The target is a helix-turn-helix DNA binding domain protein: MASKAKCETTEYAGMLRRMIRAYGRRVGDADVEDLAVMLEVQRELDAAIQAAVDSQRENHGRSWADIARATGTSRQAAQKKYGV

The starting binder is an antibody Fv: VH: EVQLVESGGGLVQPGGSLRLSCAASGFFFNIFIMNWVRQAPGKGLEWVGEIRPKESSYTTHYAESVKGRFTISRDDSKNSLYLQMNSLKTEDTAVYYCARFTSYSTDGGPGGGGLDPWGQGTTVTVSS VL: DIVMTQTPLSLSVTPGQPASISCKSSQSLLDIFEISLLNWVLQKPGQSPQRLIYEATDRLSGVPDRFSGSGSGTDFTLKISRVEAEDVGVYYCMQVYSRPTFGQGTKLEIK

Folding the sequences together gives this model.
Amino acid sequence: MASKAKCETTEYAGMLRRMIRAYGRRVGDADVEDLAVMLEVQRELDAAIQAAVDSQRENHGRSWADIARATGTSRQAAQKKYGV
Amino acid sequence: EVQLVESGGGLVQPGGSLRLSCAASGFFFNIFIMNWVRQAPGKGLEWVGEIRPKESSYTTHYAESVKGRFTISRDDSKNSLYLQMNSLKTEDTAVYYCARFTSYSTDGGPGGGGLDPWGQGTTVTVSS
Amino acid sequence: DIVMTQTPLSLSVTPGQPASISCKSSQSLLDIFEISLLNWVLQKPGQSPQRLIYEATDRLSGVPDRFSGSGSGTDFTLKISRVEAEDVGVYYCMQVYSRPTFGQGTKLEIK
């Protein structure tokens, strides 16, 4: 029986990745128009990433260097992609 | 690239103490659950315990066979995992492995939960 | 704790022949996505354990396709279609539905 305690973010990410793989297989056997919906889900994830970066910066005091390290980019690239 | 390296094993008498270390590299150590697993000579694998990341307040859990005698800790600034073993018994003789719990594959493909990677192990012998 | 039971505990196989290992859990390993949280792990002589199969059926990168996992819920099988000399070692099933527990191990030898 899985614990009902709060799931760590990495464990949450693992569950999400399993669902994404299953979704891709389902869309691959569905109508071609279902690809459009899948791309909308991708855009929603991009928006969620932006919100997460904003929160890390605003609520947890992260520098653009911190964001760059976590996202595997340069400071300038991170600021260009996620900055205002 | 991702590596775990255990150290600190040795020969100790029953009732003694020993502290094992595990040095991690190549991944964001601070966000993962880390585990100790042991293997007695000629025997199978036995989970010893885990320590959860800071997000879960470093909560630890232990196999009943070691509870109260072993303490798992971590130092995220040093990417290091530790196992303090007290009141050692001859049945604690084993190779001790550290292992990362991951909920996804890090080898470029889809993946799922498991212990990956494992270190090379360090040998603890408890003998009078 | 979830008890994992492997059969057989020892297996001696002529090179090129198939091998099959069974693993049964004391309770279902299915998560909410109906994926079985079961790993197969190989420990070659003198080496640390290495993961072969995750989610009961999926090979990790670099694992030869002669290894296949099957089963769901409580009953699982690892098959090696053509055993090679490098396949010798001890095979463990491991559940990660809860605190990890392992089967007793199956020693595979070449005869």

The site is mostly helical. It runs from target Glu8, in a loop, through Thr9, Thr10, Glu11, Ala13 and Gly14 to a basic stretch where Arg17, Arg18 and Arg21 lie alongside Met15 and Met19. Target Arg69 and Ala70 contribute from further along the chain. Binder residues are marked HC (heavy chain) or LC (light chain) and numbered sequentially along each. All structures and outcomes here come from computation, and none reflects a measured affinity.

The first mutant carries HC G113E, in CDR-H3, and is predicted to be harmful. HC Gly113 has no steady contact with the target, and the glutamate version cannot be placed on the target with confidence, so the contacts offer no explanation. The starting design remains the running best.

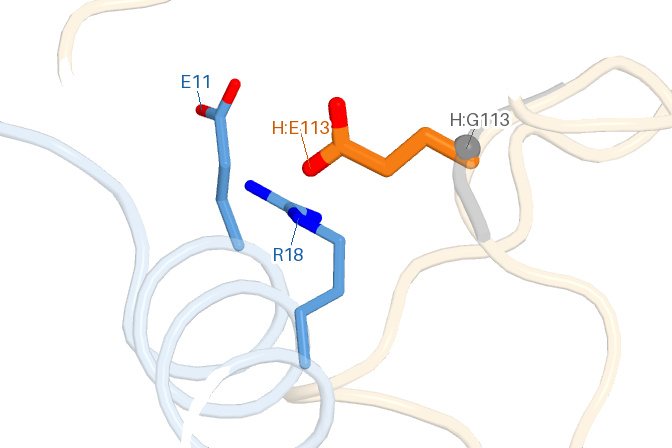
HC G113E overlaid on the starting pose near target Glu11 and Arg18, with the old side chain gray, the new one orange and target residues blue. Throughout, dashed lines are the polar contacts of just the one model drawn; the discussion ignores those that don't recur across predictions.

HC P53S, in CDR-H2, is predicted to be very helpful. The proline only rests against target Glu8, whereas serine hydrogen-bonds to it through both backbone and side chain. Proline has no backbone NH to donate, so freeing that group plausibly accounts for much of the gain. Elsewhere, HC Ile33 now packs against target Glu11 and LC Leu37 against target Arg18, although HC Glu55 comes close to the like charge of Glu8. This mutant becomes the running best.

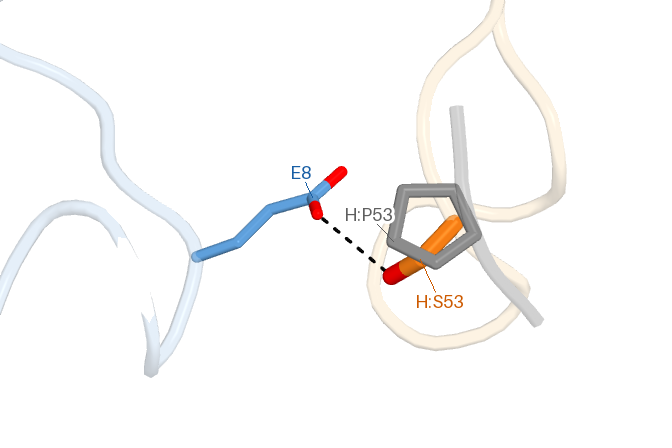
HC P53S beside target Glu8.

At the same position, HC S53V is predicted to be harmful. Valine touches target Glu8 but makes neither hydrogen bond. HC Ile33 loses its packing against target Glu8 and Glu11, while HC Ile31 trades packing for a backbone hydrogen bond at target Thr10. Valine does have a backbone NH, so its branched side chain may be keeping the loop from approaching closely enough. Serine stays.

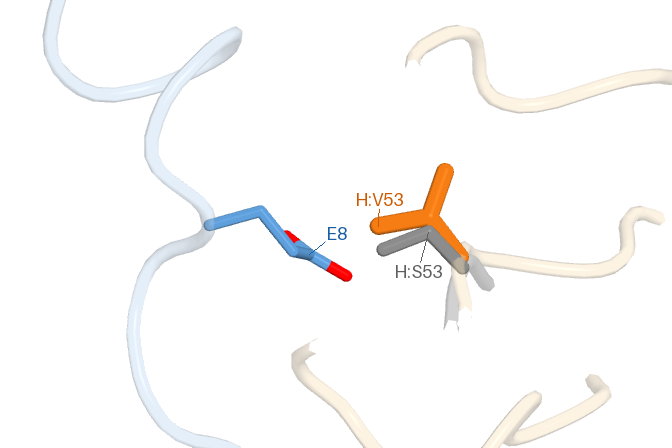
HC S53V beside target Glu8.

The prediction for LC Y97F, in CDR-L3, is that it is harmless. Neither ring holds a steady contact with the target, so removing the hydroxyl appears to cost nothing at the interface. The running best keeps its tyrosine.

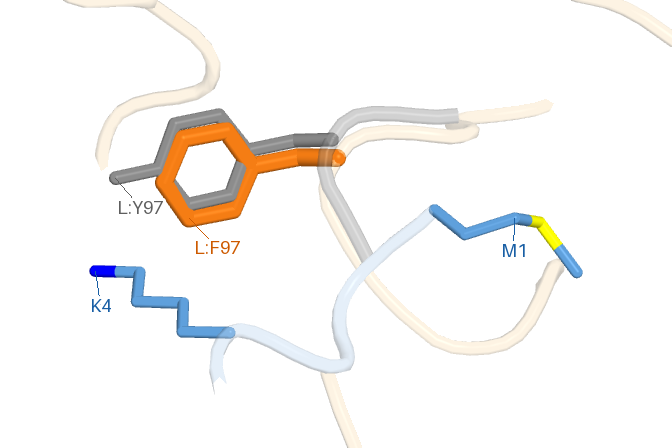
LC Y97F with target Met1 and Lys4.

Together, HC S53Y and LC Y54S are predicted to be very harmful. In the running best, HC Ser53 hydrogen-bonds to target Glu8, and the framework residue LC Tyr54 grazes target Arg17 and Arg21. The mutant has no reliable modelled placement. A large ring may crowd the Glu8 loop, and losing the framework tyrosine may remove support from nearby binder loops, but the effects cannot be separated. Neither edit is kept.

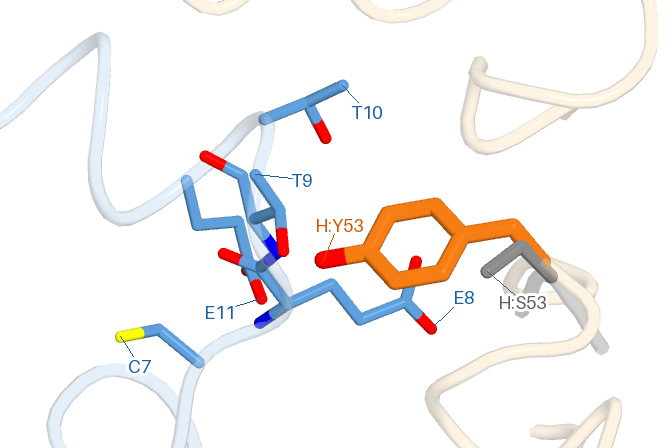
HC S53Y overlaid on the earlier pose, with target Cys7, Glu8, Thr9, Thr10 and Glu11.

In CDR-L1, LC D31S is predicted to be harmful. The aspartate forms a salt bridge with target Arg18, while the uncharged serine finds no lasting partner. LC Leu37 also loses its packing against that arginine. This suggests that the carboxylate both offsets the charge of Arg18 and holds it against the light chain. The aspartate is retained.

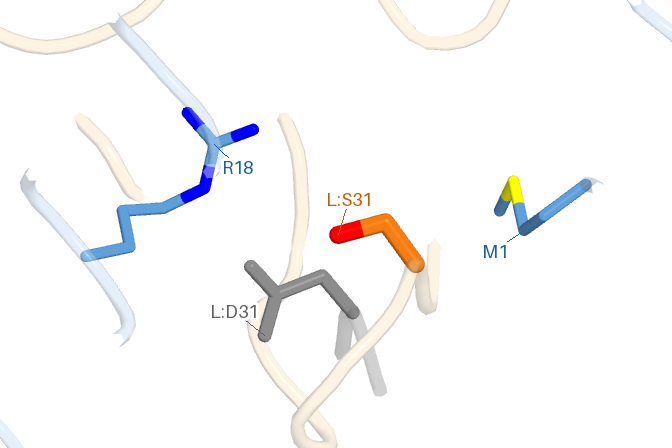
LC D31S with target Met1 and Arg18.

Enlarging a CDR-H1 aromatic with HC F28W is predicted to be harmless. Phenylalanine and tryptophan both lie against target Ala70, and the larger ring picks up no further partner. Either seems adequate to cover this small side chain, and the running best is unchanged.

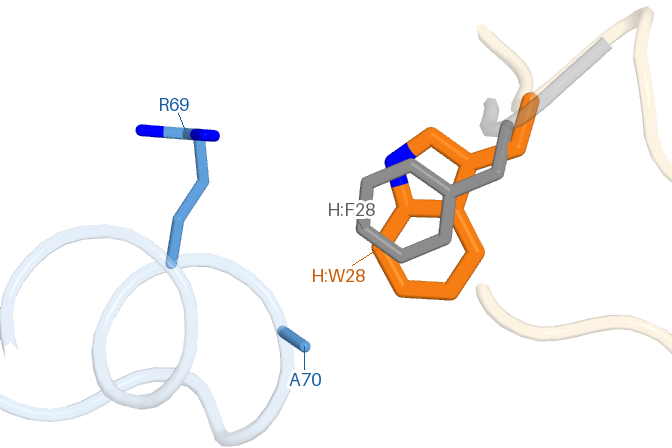
HC F28W with target Arg69 and Ala70.

HC G113E, now made on the design containing HC Ser53, is predicted to be helpful. Where glycine has no steady contact, glutamate packs against target Gly14 and forms a salt bridge with target Arg18, bringing negative charge to the basic stretch. The same edit is harmful alongside HC Pro53, so its value evidently depends on the background. Perhaps CDR-H2 must be seated on target Glu8 before this glutamate can pair usefully. The edit joins the running best.

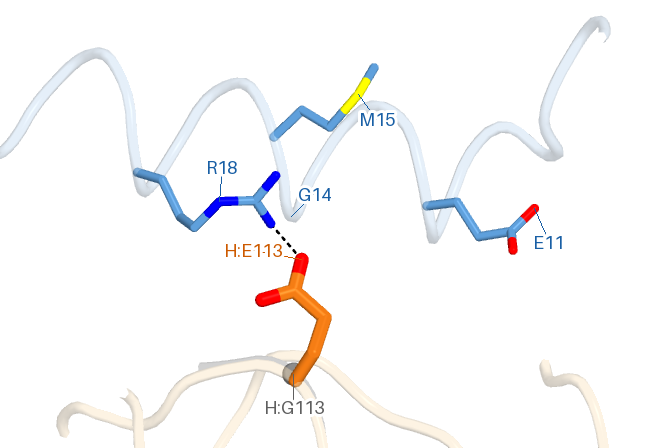
HC G113E with target Glu11, Gly14, Met15 and Arg18.

The double mutant HC S103I with LC I32E is predicted to be helpful. In CDR-H3, HC Ser103 only brushes target Thr10, Gly14 and Arg17, whereas isoleucine settles onto Ala13 and Gly14. Those small residues leave room on the helix for a nonpolar side chain. In CDR-L1, LC Ile32 has no steady contact, and its replacement forms a salt bridge with target Arg18. HC Glu113 also gains a bridge to target Arg17, and HC Ile31 a backbone hydrogen bond to target Thr10. Either edit or both could be responsible, and both are carried forward.

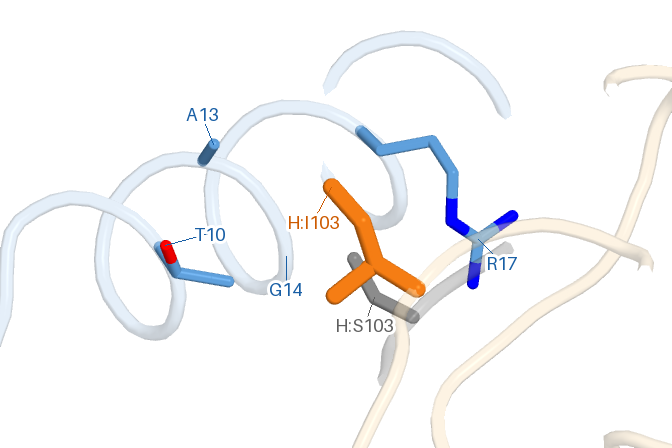
HC S103I with target Thr10, Ala13, Gly14 and Arg17.

HC I103F comes out as harmless in the prediction. The ring keeps the packing against target Ala13 and Gly14 and extends to Thr10, but HC Ile31 loses its backbone hydrogen bond to that threonine. Gain and loss may roughly cancel. Isoleucine stays in the running best.

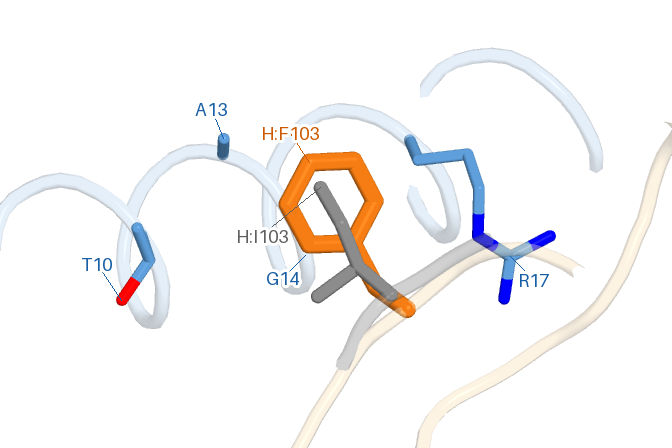
HC I103F with target Thr10, Ala13, Gly14 and Arg17.

Combining HC E55K with HC I103T is predicted to be very harmful. Despite the nearby like charge, HC Glu55 packs against target Glu8 and Thr9 and hydrogen-bonds to both the backbone and side chain of Thr9. Lysine cannot accept such bonds through its side chain and merely skims target Lys6. HC Thr103 still covers target Gly14 but no longer Ala13.

HC Arg52 gains a hydrogen bond to the backbone of target Lys6, but HC Ile31 loses its bond to Thr10, HC Ser56 its packing against Glu8, and HC Glu113 its bridge to Arg17. The losses span the heavy-chain loops and cannot be assigned to one edit. Both edits are dropped.

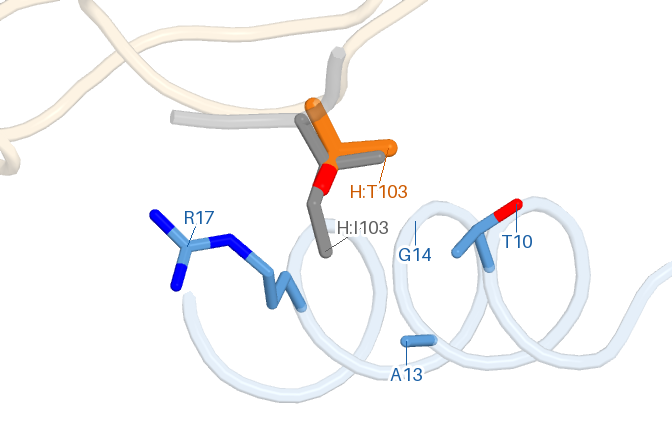
HC I103T with target Thr10, Ala13, Gly14 and Arg17.

LC Y97N is predicted to be harmless. The small amide, like the tyrosine it replaces, has no steady target partner, which suggests that the interface does not need a ring here. The edit is not carried forward.

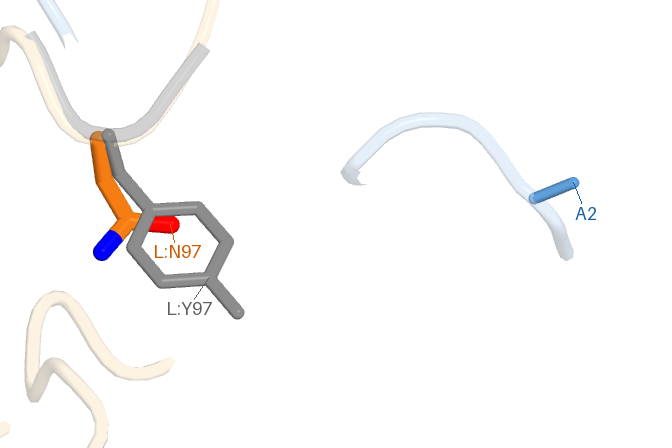
LC Y97N with target Ala2.

A negative charge at that position, LC Y97D, is also predicted to be harmless. Aspartate engages the target no more than tyrosine does. Added acid apparently brings little unless it reaches a basic partner, and the running best stands.

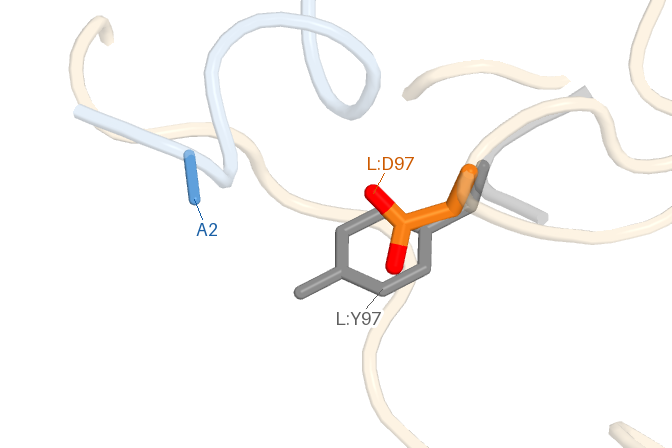
LC Y97D with target Ala2.

Removing a hydroxyl with HC S53A is predicted to be harmless. Alanine gives up the side-chain hydrogen bond to target Glu8 but keeps the backbone one. HC Glu55 no longer sits close to the charge of Glu8, and LC Glu32 loses its bridge to target Arg18. Read alongside proline and valine, this suggests that small size and the backbone bond matter more than the hydroxyl. The running best keeps serine.

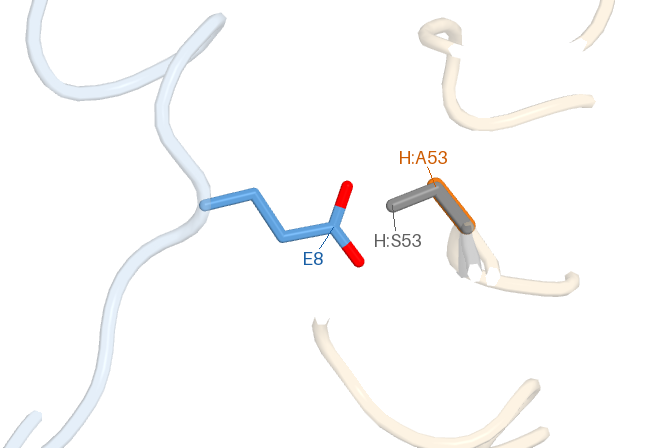
HC S53A beside target Glu8.

The pair HC E55S and LC L30A is predicted to be harmful. The short serine makes only glancing contact with target Glu8 and Thr9, without the glutamate's hydrogen bonds. Neither leucine nor alanine at LC position 30 holds a target contact, yet neighboring LC Glu32 loses its bridge to target Arg18 and LC Phe33 its packing against target Met15. HC Ser56 also stops packing against Glu8. Lost bonds to Thr9 and a less well supported CDR-L1 are both plausible causes. Neither edit is retained.

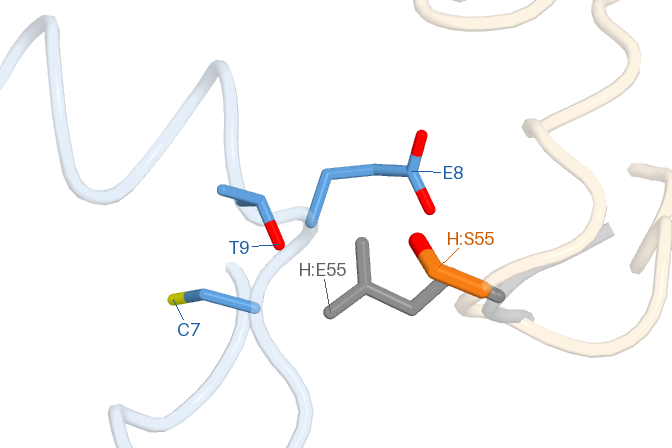
HC E55S with target Cys7, Glu8 and Thr9.

For HC S56T, in CDR-H2, the predicted effect is harmless. Threonine preserves serine's hydrogen bond and packing with target Glu8 and adds contact with target Lys6, while HC Ile31 loses its backbone bond to target Thr10. Either hydroxyl side chain seems to serve, and serine stays.

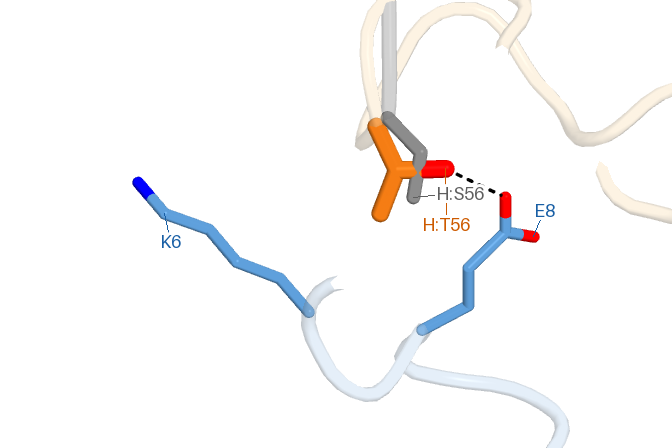
HC S56T with target Lys6 and Glu8.

The best design overall carries HC P53S, HC S103I, HC G113E and LC I32E. Its interface is confidently modelled and predicted to be far better than that of the start: VH: EVQLVESGGGLVQPGGSLRLSCAASGFFFNIFIMNWVRQAPGKGLEWVGEIRSKESSYTTHYAESVKGRFTISRDDSKNSLYLQMNSLKTEDTAVYYCARFTIYSTDGGPGGEGLDPWGQGTTVTVSS VL: DIVMTQTPLSLSVTPGQPASISCKSSQSLLDEFEISLLNWVLQKPGQSPQRLIYEATDRLSGVPDRFSGSGSGTDFTLKISRVEAEDVGVYYCMQVYSRPTFGQGTKLEIK

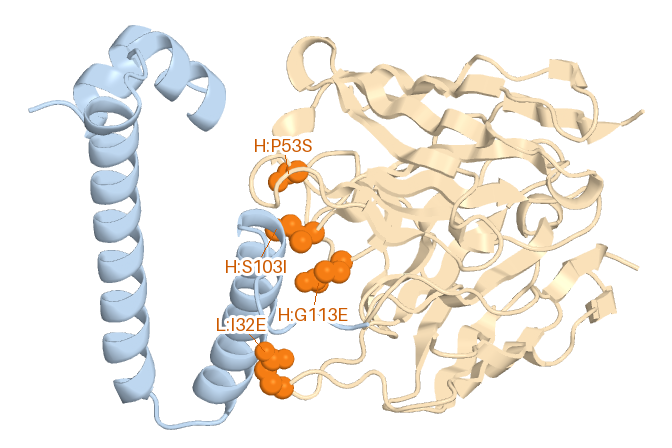
The whole final complex, with the target pale blue, the binder pale orange and side chains that differ from the start as orange spheres.

The predictions favor a close polar fit around target Glu8 and Thr9. HC position 53 does best with a small residue able to make the backbone bond, serine or alanine, and HC position 56 accepts serine or threonine. HC Arg52 pairs with target Glu11. HC Glu55 bonds to Thr9 and looks worth keeping, although its replacements are tested only alongside other edits.

Along the helix, they favor a substantial nonpolar side chain at HC position 103, isoleucine or phenylalanine, over target Ala13 and Gly14. Target Arg17, Arg18 and Arg21 call for well-placed acids. Single edits support LC Asp31 and, with HC Ser53 present, HC Glu113, while LC Glu32, LC Glu55 and LC Asp58 supply further modelled salt bridges. LC Phe33 covers target Met15 and Met19, and either tested aromatic at HC position 28 covers target Ala70. LC position 97 tolerates every replacement tried.

The predictions argue against proline, branching or probably bulk at HC position 53, against giving up the hydrogen bonds to target Thr9, and against removing the charge of LC Asp31 from beside target Arg18.